The target is a glutaredoxin family protein from Flavobacteriales.

Target sequence: MKPLIEKLLLEDATIHKVKYDKEWFYNLDDIAFYLKEDLSEVDFIHLPMLIFDEEEIVKCSTFEEIQRGRKEAK

Starting nanobody, numbered sequentially along the chain: EVQLVESGGGLVQPGGSLTLSCAASGSISSILQMAWYRQAPGKKRELVAGILRNGMTSYMDSVKGRFTISRDNAKNSVYLQMNSLRAEDTAVYYCAAVTGGEVLSIYWGQGTLVTVSS

Predicted structure:
């Protein structure tokens, strides 16, 4: 399983993210592409994000939930 | 744990209106978002409209201007007002609640059928 480090996600401009309710939420499609993993079991929330200067409503989740969902899938 | 009960589905003619209701109970203080999803036969479940704890609303493109999500905090309920209904809006509509805290969780209602047909 590819190690995932939150600091690297925050610094990676290709991974879209937004802060909501004092937590960082990451675009799940971006994370799935980065990891080359299926994240369909990760619990999510739909949030608006700016992607190429357009607002899109995307599935996203927190770092902890992404890690939890990866462990449960195994 | 959050329990969600939808109501208000039914048969309606094209151009008609319906109001869906969703009542939440249980551990509702941790809800970050209430939303409506729908699933037509043979299709994936898709987001229709959502309302965040801070009151911000969002809509899928095909329903903008026709559907309105609203919330009544006193009744712990959200509503979906559906106007100018089209055959393509036919689906089972599901209420969802996303809760925060130590874990992020999604709770789903049982669904309410909306049929738009002549």

All structures here are predicted, and every verdict on binding is computed from their interfaces rather than measured.

The first candidate carries L52W in CDR2 and ranks far lower than the starting design, which remains the reference, the best design so far. The binder's Leu52 rests against target Tyr20 and Leu47, whereas the tryptophan version cannot be placed reliably on the target. The double ring probably needs more room than this spot offers.

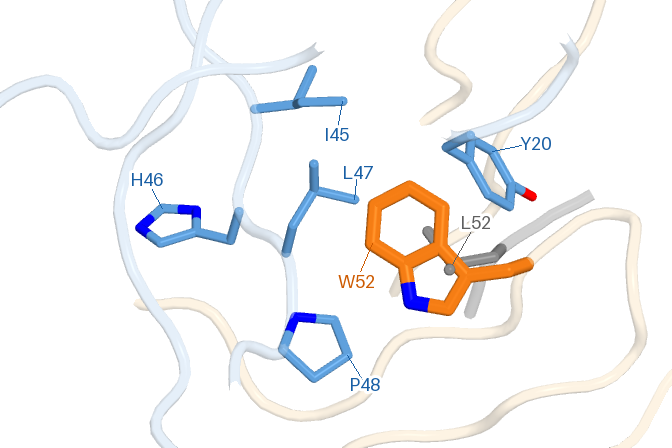
L52W near target Tyr20 and Ile45 through Pro48, with the old side chain gray, the new one orange and target residues blue. These views use one predicted model apiece and draw its polar contacts as dashes; the discussion ignores those that don't recur across predictions.

With N54S, also in CDR2, predicted affinity is essentially unchanged, and the mutation is not kept. Asparagine and serine both merely graze target Tyr20, so exchanging these small polar residues plausibly matters little. The binder's Met56 gains a contact with target Pro48, to no evident benefit.

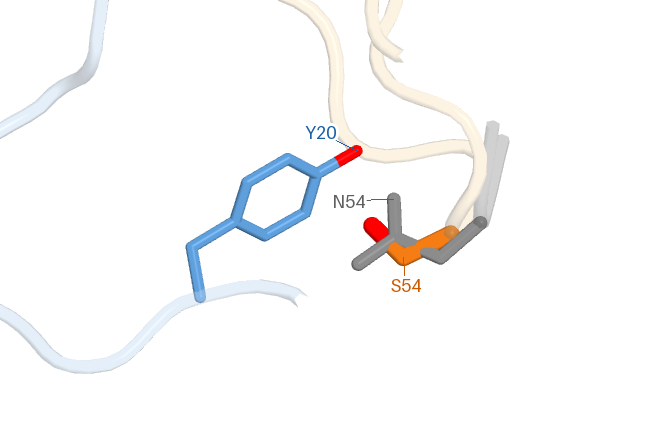
N54S beside target Tyr20.

The CDR3 pair V103D and S105K ranks higher and becomes the reference. Where the binder's Val103 leans on target Arg68, aspartate forms a salt bridge with it, although this also puts a negative charge near target Glu65. Ser105 of the binder has no steady partner, while the longer lysine just reaches target Asp43. Better charge pairing may explain the gain, but neither mutation can be credited separately.

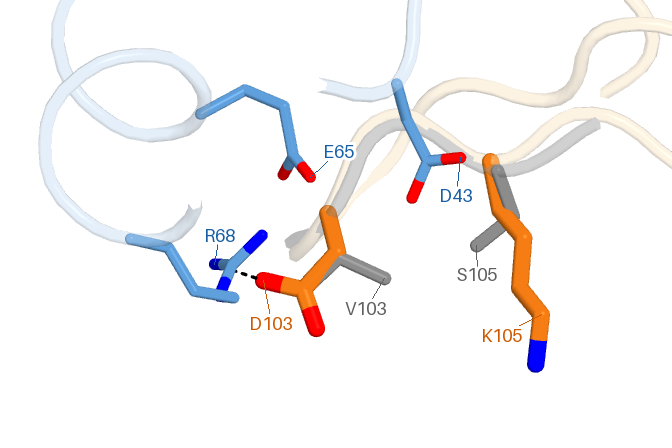
V103D and S105K with target Asp43, Glu65 and Arg68.

Combining Q33M in CDR1 with L104P in CDR3 decreases predicted affinity sharply. In the reference, Gln33 lies against target Ile45 and hydrogen-bonds to the backbone of target His46, while Leu104 nestles among target Phe25, Phe44, Ser61 and Glu65. The mutated binder shifts, bringing Met33 to target Pro48 and Pro104 to target His46 and Ile57, and its Arg53 loses a salt bridge to target Asp21. Methionine lacks glutamine's amide and proline constrains the loop, so either could unsettle the fit.

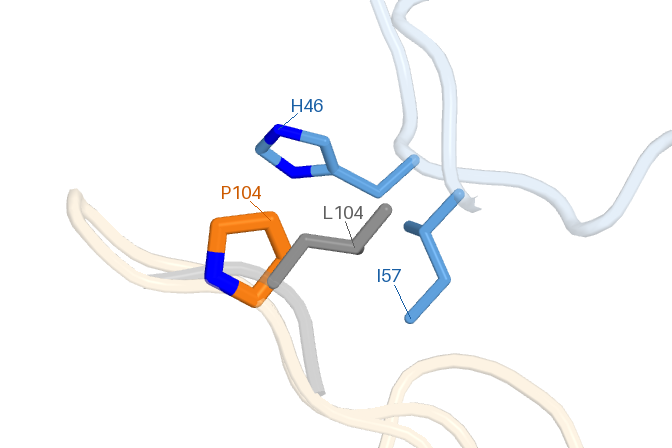
L104P with target His46 and Ile57, the old binder superimposed on the new pose.

Next come S58T in CDR2 and E102L in CDR3. Predicted affinity increases, and both are carried forward. The binder's Ser58 touches target Ile57, and threonine, with its extra methyl group, reaches target Pro48 as well. Binder position 102 only brushes target Glu64 before and after. Elsewhere in this new reference, Ile106 gains a backbone hydrogen bond to target Asp43, and Lys105 forms a salt bridge with the same residue. Fuller packing at 58 may help, as may removing an acid near target Glu64.

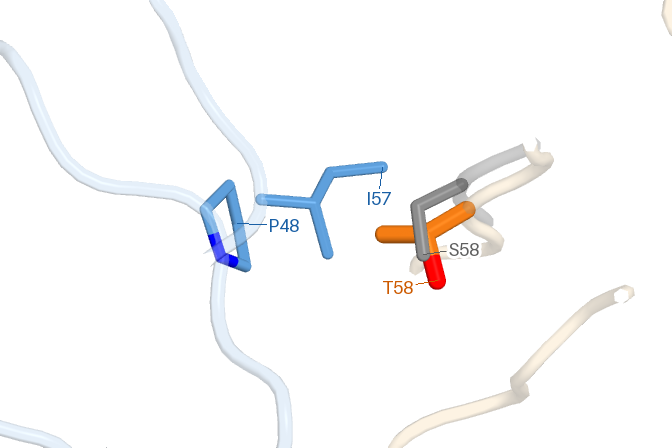
S58T beside target Pro48 and Ile57.

A candidate with L104Q and K105N ranks much worse. It has no dependable predicted placement, so only the old contacts offer clues. Glutamine puts a polar amide where the binder's leucine meets target Phe25 and Phe44, and asparagine removes the charge that pairs with target Asp43.

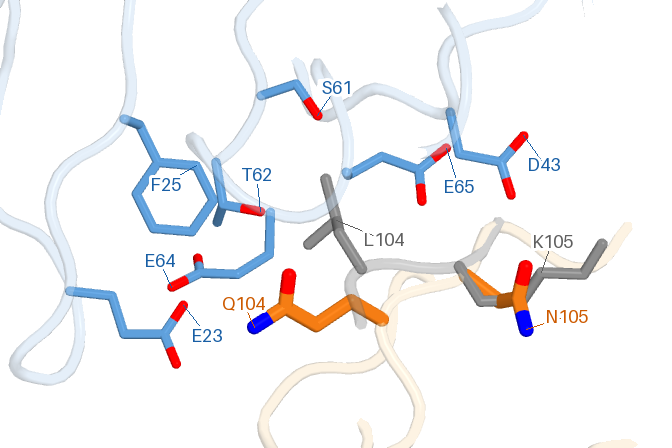
L104Q and K105N overlaid on the earlier pose, with target residues including Phe25, Asp43, Ser61 and Glu65.

Pairing L104V with K105N also ranks far below the reference. The binder moves, and neither new residue keeps a steady hold on the target. Valine is hydrophobic but shorter than leucine, which suggests that reach matters at 104, though the loss of the lysine's salt bridge clouds that reading.

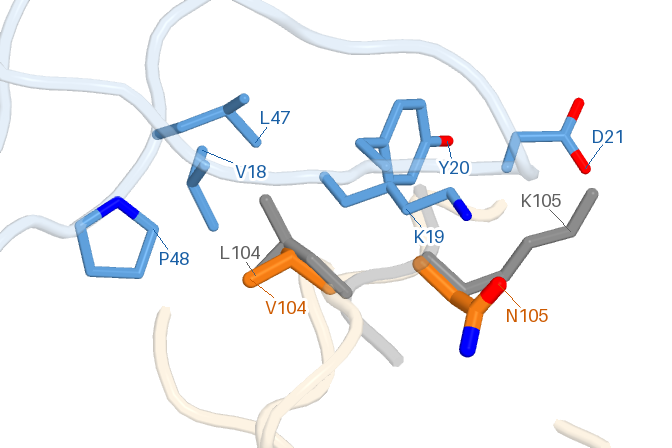
L104V and K105N with target Val18 through Asp21, Leu47 and Pro48, the old binder superimposed on the new pose.

With Q33R and T58Y together, predicted affinity decreases steeply, and no trustworthy arrangement of the complex emerges. Arginine brings length and charge to the place where the binder's Gln33 meets the backbone of target His46. Tyrosine adds a large ring where threonine fits against target Pro48 and Ile57. Crowding at either site is plausible.

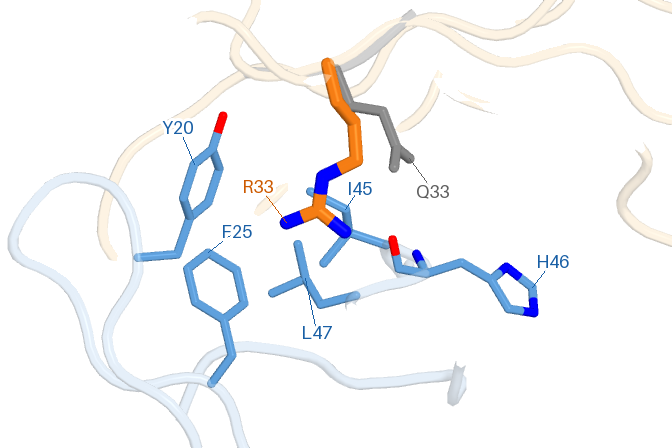
Q33R overlaid on the earlier pose, with target Tyr20, Phe25, Ile45, His46 and Leu47.

The candidate bearing L52F and K105H ranks far lower, and its position on the target is uncertain. Like tryptophan before it, phenylalanine may be too broad and rigid to replace leucine against target Tyr20 and Leu47. However, histidine is shorter than lysine and mostly uncharged, so weaker pairing with target Asp43 could also contribute.

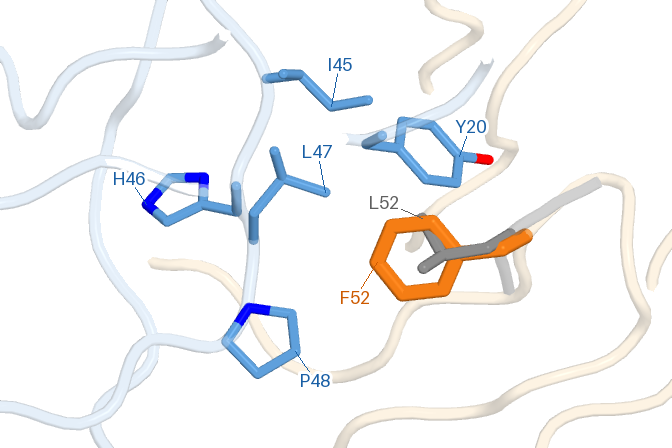
L52F near target Tyr20 and Ile45 through Pro48.

Q33M and L104P return, now on the reference containing Thr58 and Leu102, and again rank much worse. The binder adopts a different pose. Its Met33 sits against target Pro48 and Ile57, while Pro104 lies on target Tyr20 and shares a backbone hydrogen bond with target Asp21. These new contacts apparently do not make up for those of the glutamine and leucine.

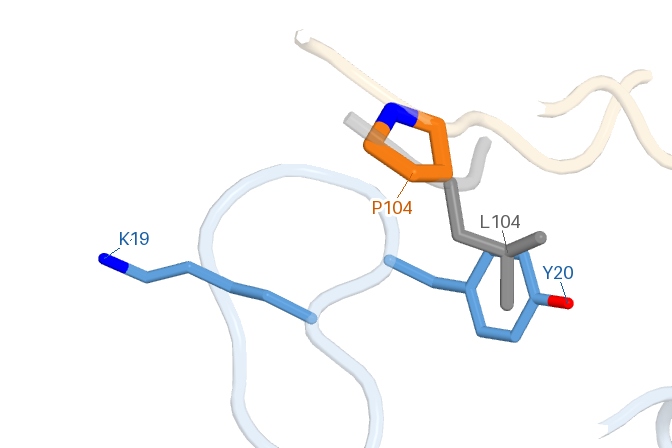
L104P with target Lys19 and Tyr20, the old binder superimposed on the new pose.

On its own, Q33V greatly decreases predicted affinity and leaves the binding mode unresolved. Valine could in principle touch target Ile45, but its side chain cannot hydrogen-bond to the backbone of target His46. Taken with the methionine and arginine candidates, this suggests that the site favors both the length and the neutral amide of glutamine.

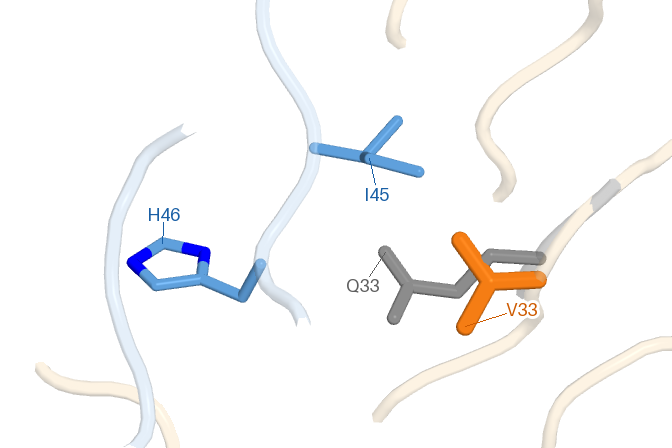
Q33V beside target Ile45 and His46.

The single CDR1 mutation L32F ranks far lower too. The binder's Leu32 lies against target Tyr20 and Asp21 and makes a backbone hydrogen bond to that tyrosine. With phenylalanine, the prediction settles on no reliable complex. The backbone chemistry is the same, but a bulkier ring could keep it from approaching closely enough.

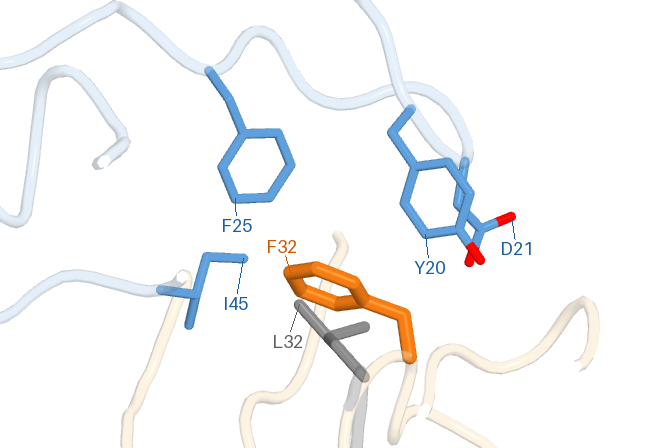
L32F among target Tyr20, Asp21, Phe25 and Ile45.

When R53F joins D103E, the candidate ranks much worse. The binder's Phe53 keeps the backbone hydrogen bond to target Tyr20 and rests against that residue, but gives up arginine's salt bridge to target Asp21. Asp103, which in the current reference only skims target Glu64, becomes a glutamate lying along target Arg68, close to the like charge of target Glu65. Binder Leu104 gains a backbone hydrogen bond to that Glu65, yet Lys105 and Ile106 lose their grip on target Asp43. The lost salt bridges and added repulsion are likely costs.

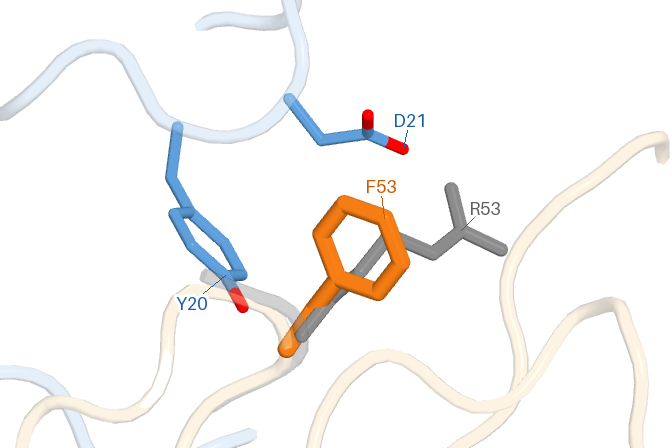
R53F beside target Tyr20 and Asp21.

I106H, in CDR3, brings a large decrease in predicted affinity. The binder's Ile106 contacts target Asp43 and Phe44, with a backbone hydrogen bond to the former, and histidine retains only the Phe44 contact. The Lys105 salt bridge also disappears, as does the contact between framework Tyr37 and target Phe44. New contacts from binder Leu32 and Leu104 do not compensate. Isoleucine's nonpolar shape seems to help seat its neighbors.

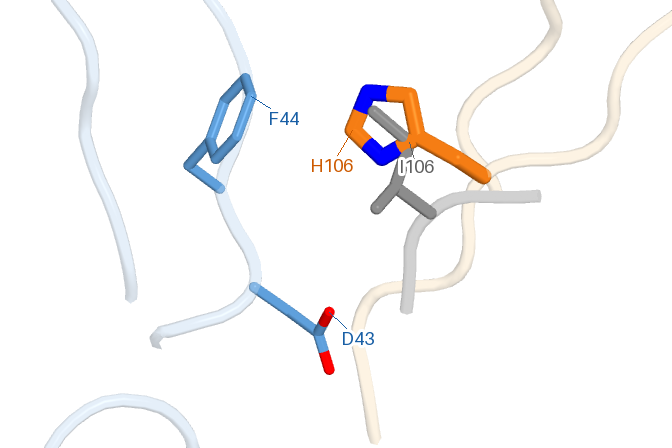
I106H beside target Asp43 and Phe44.

Together, T58D and I106V rank far below the reference and yield no convincing bound structure. Aspartate places a charge beside the nonpolar Pro48 and Ile57 of the target, while valine trims the side chain that meets target Asp43 and Phe44. Either change, or both, could be responsible.

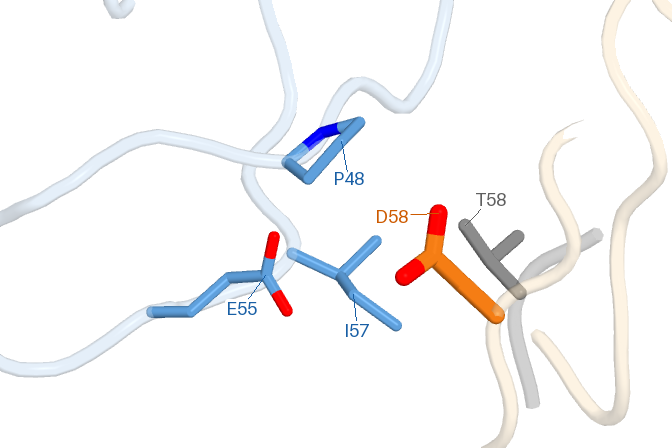
T58D near target Pro48, Glu55 and Ile57.

Tested alone, L104Q ranks much lower. The glutamine still touches target Ser61 and Glu65, and it hydrogen-bonds to target Thr62 and the backbone of target Asp43. But leucine's contacts with target Phe25 and Phe44 are gone, along with the bonds from binder Lys105 and Ile106 to Asp43. Added hydrogen bonds appear to be a poor trade for hydrophobic packing against these rings.

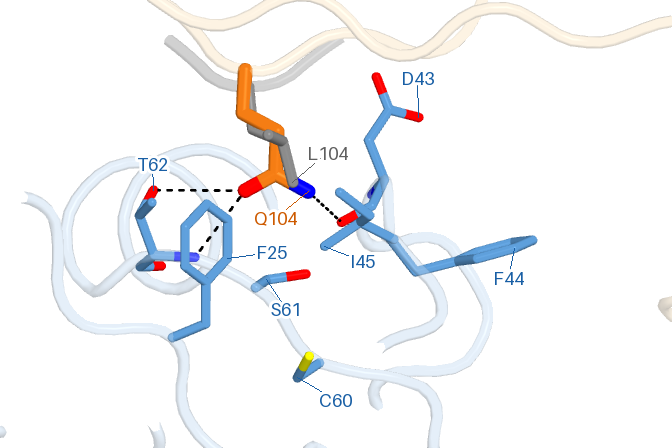
L104Q among target residues including Phe25, Asp43, Phe44, Ser61 and Thr62.

With L104P by itself, predicted affinity decreases sharply, and the binder finds no well-defined position. Proline is therefore damaging even without Q33M. It probably cannot reach as far as leucine toward target Phe25 and Phe44, and its ring may distort CDR3.

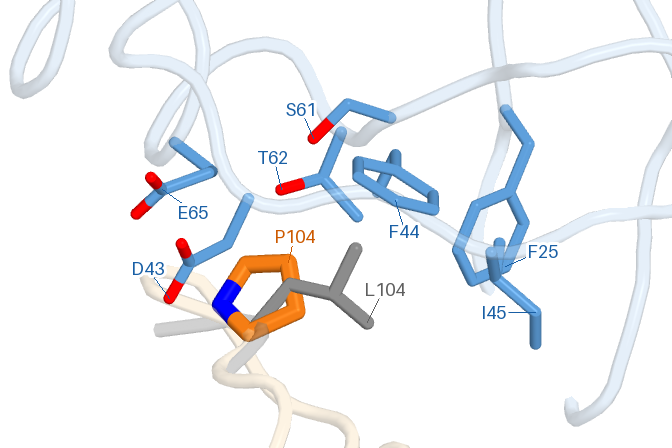
L104P overlaid on the earlier pose, with target residues including Phe25, Phe44, Ser61 and Glu65.

The D103L candidate ranks better and becomes the reference. Whereas the binder's aspartate hardly meets target Glu64, leucine lies against both Glu64 and Arg68 on a target helix. Charged residues have nonpolar stretches in their side chains, and leucine probably covers these, reaching farther than the original valine without bringing a negative charge near target Glu64 and Glu65.

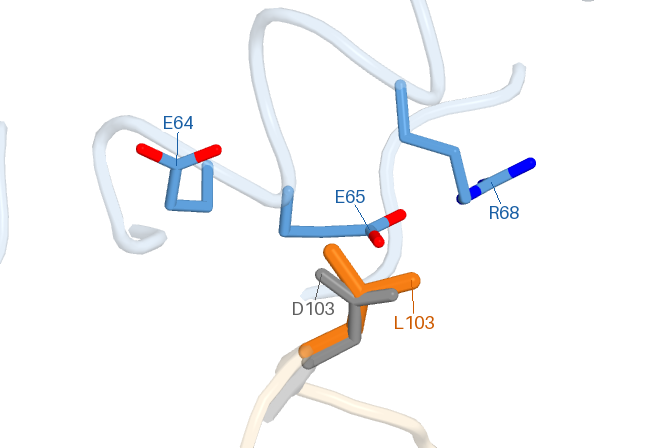
D103L with target Glu64, Glu65 and Arg68.

This candidate is the best overall. It carries S58T, E102L, V103L and S105K relative to the start, ranks far higher than that design, and has a confidently predicted interface.

Final sequence: EVQLVESGGGLVQPGGSLTLSCAASGSISSILQMAWYRQAPGKKRELVAGILRNGMTTYMDSVKGRFTISRDNAKNSVYLQMNSLRAEDTAVYYCAAVTGGLLLKIYWGQGTLVTVSS

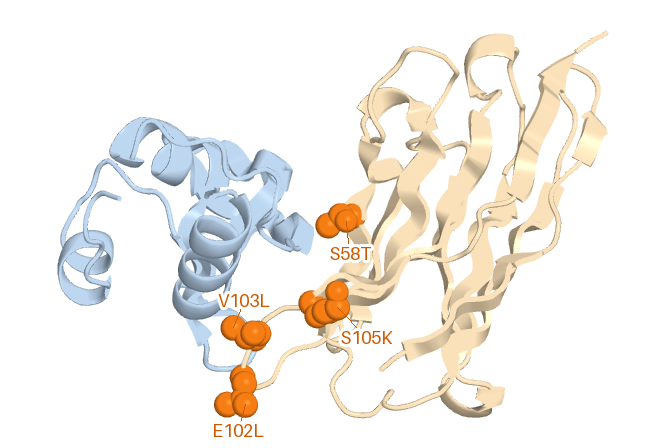
The whole final complex, with the target pale blue, the binder pale orange and side chains that differ from the start as orange spheres.

Against this target, the predictions favor a largely hydrophobic CDR3 surface. Leu104 fits against target Phe25, Phe44 and Ile45, Ile106 meets target Asp43 and Phe44, and Leu103 covers target Glu64 and Arg68. Along the target strand from Ile45 to Pro48, they favor the amide of binder Gln33 for its hydrogen bond to the backbone, leucine at 52 and a compact threonine at 58. Binder Tyr37, Leu47, Val98 and Trp108 add packing around target Phe44 through His46, though no candidate varies them.

Near target Tyr20, the favored binder keeps Leu32 and Arg53 with their backbone hydrogen bonds. Positive charges at binder positions 53 and 105 pair with target Asp21 and Asp43, respectively, although the evidence for these, as for 58 and 102, comes only from paired mutations.

The predictions argue most directly against aromatic bulk at 32 and 52, valine at 33, glutamine or proline at 104, and histidine at 106. They also prefer leucine to aspartate at 103 and, more tentatively, discourage a shorter side chain at 104 or a large or charged one at 58.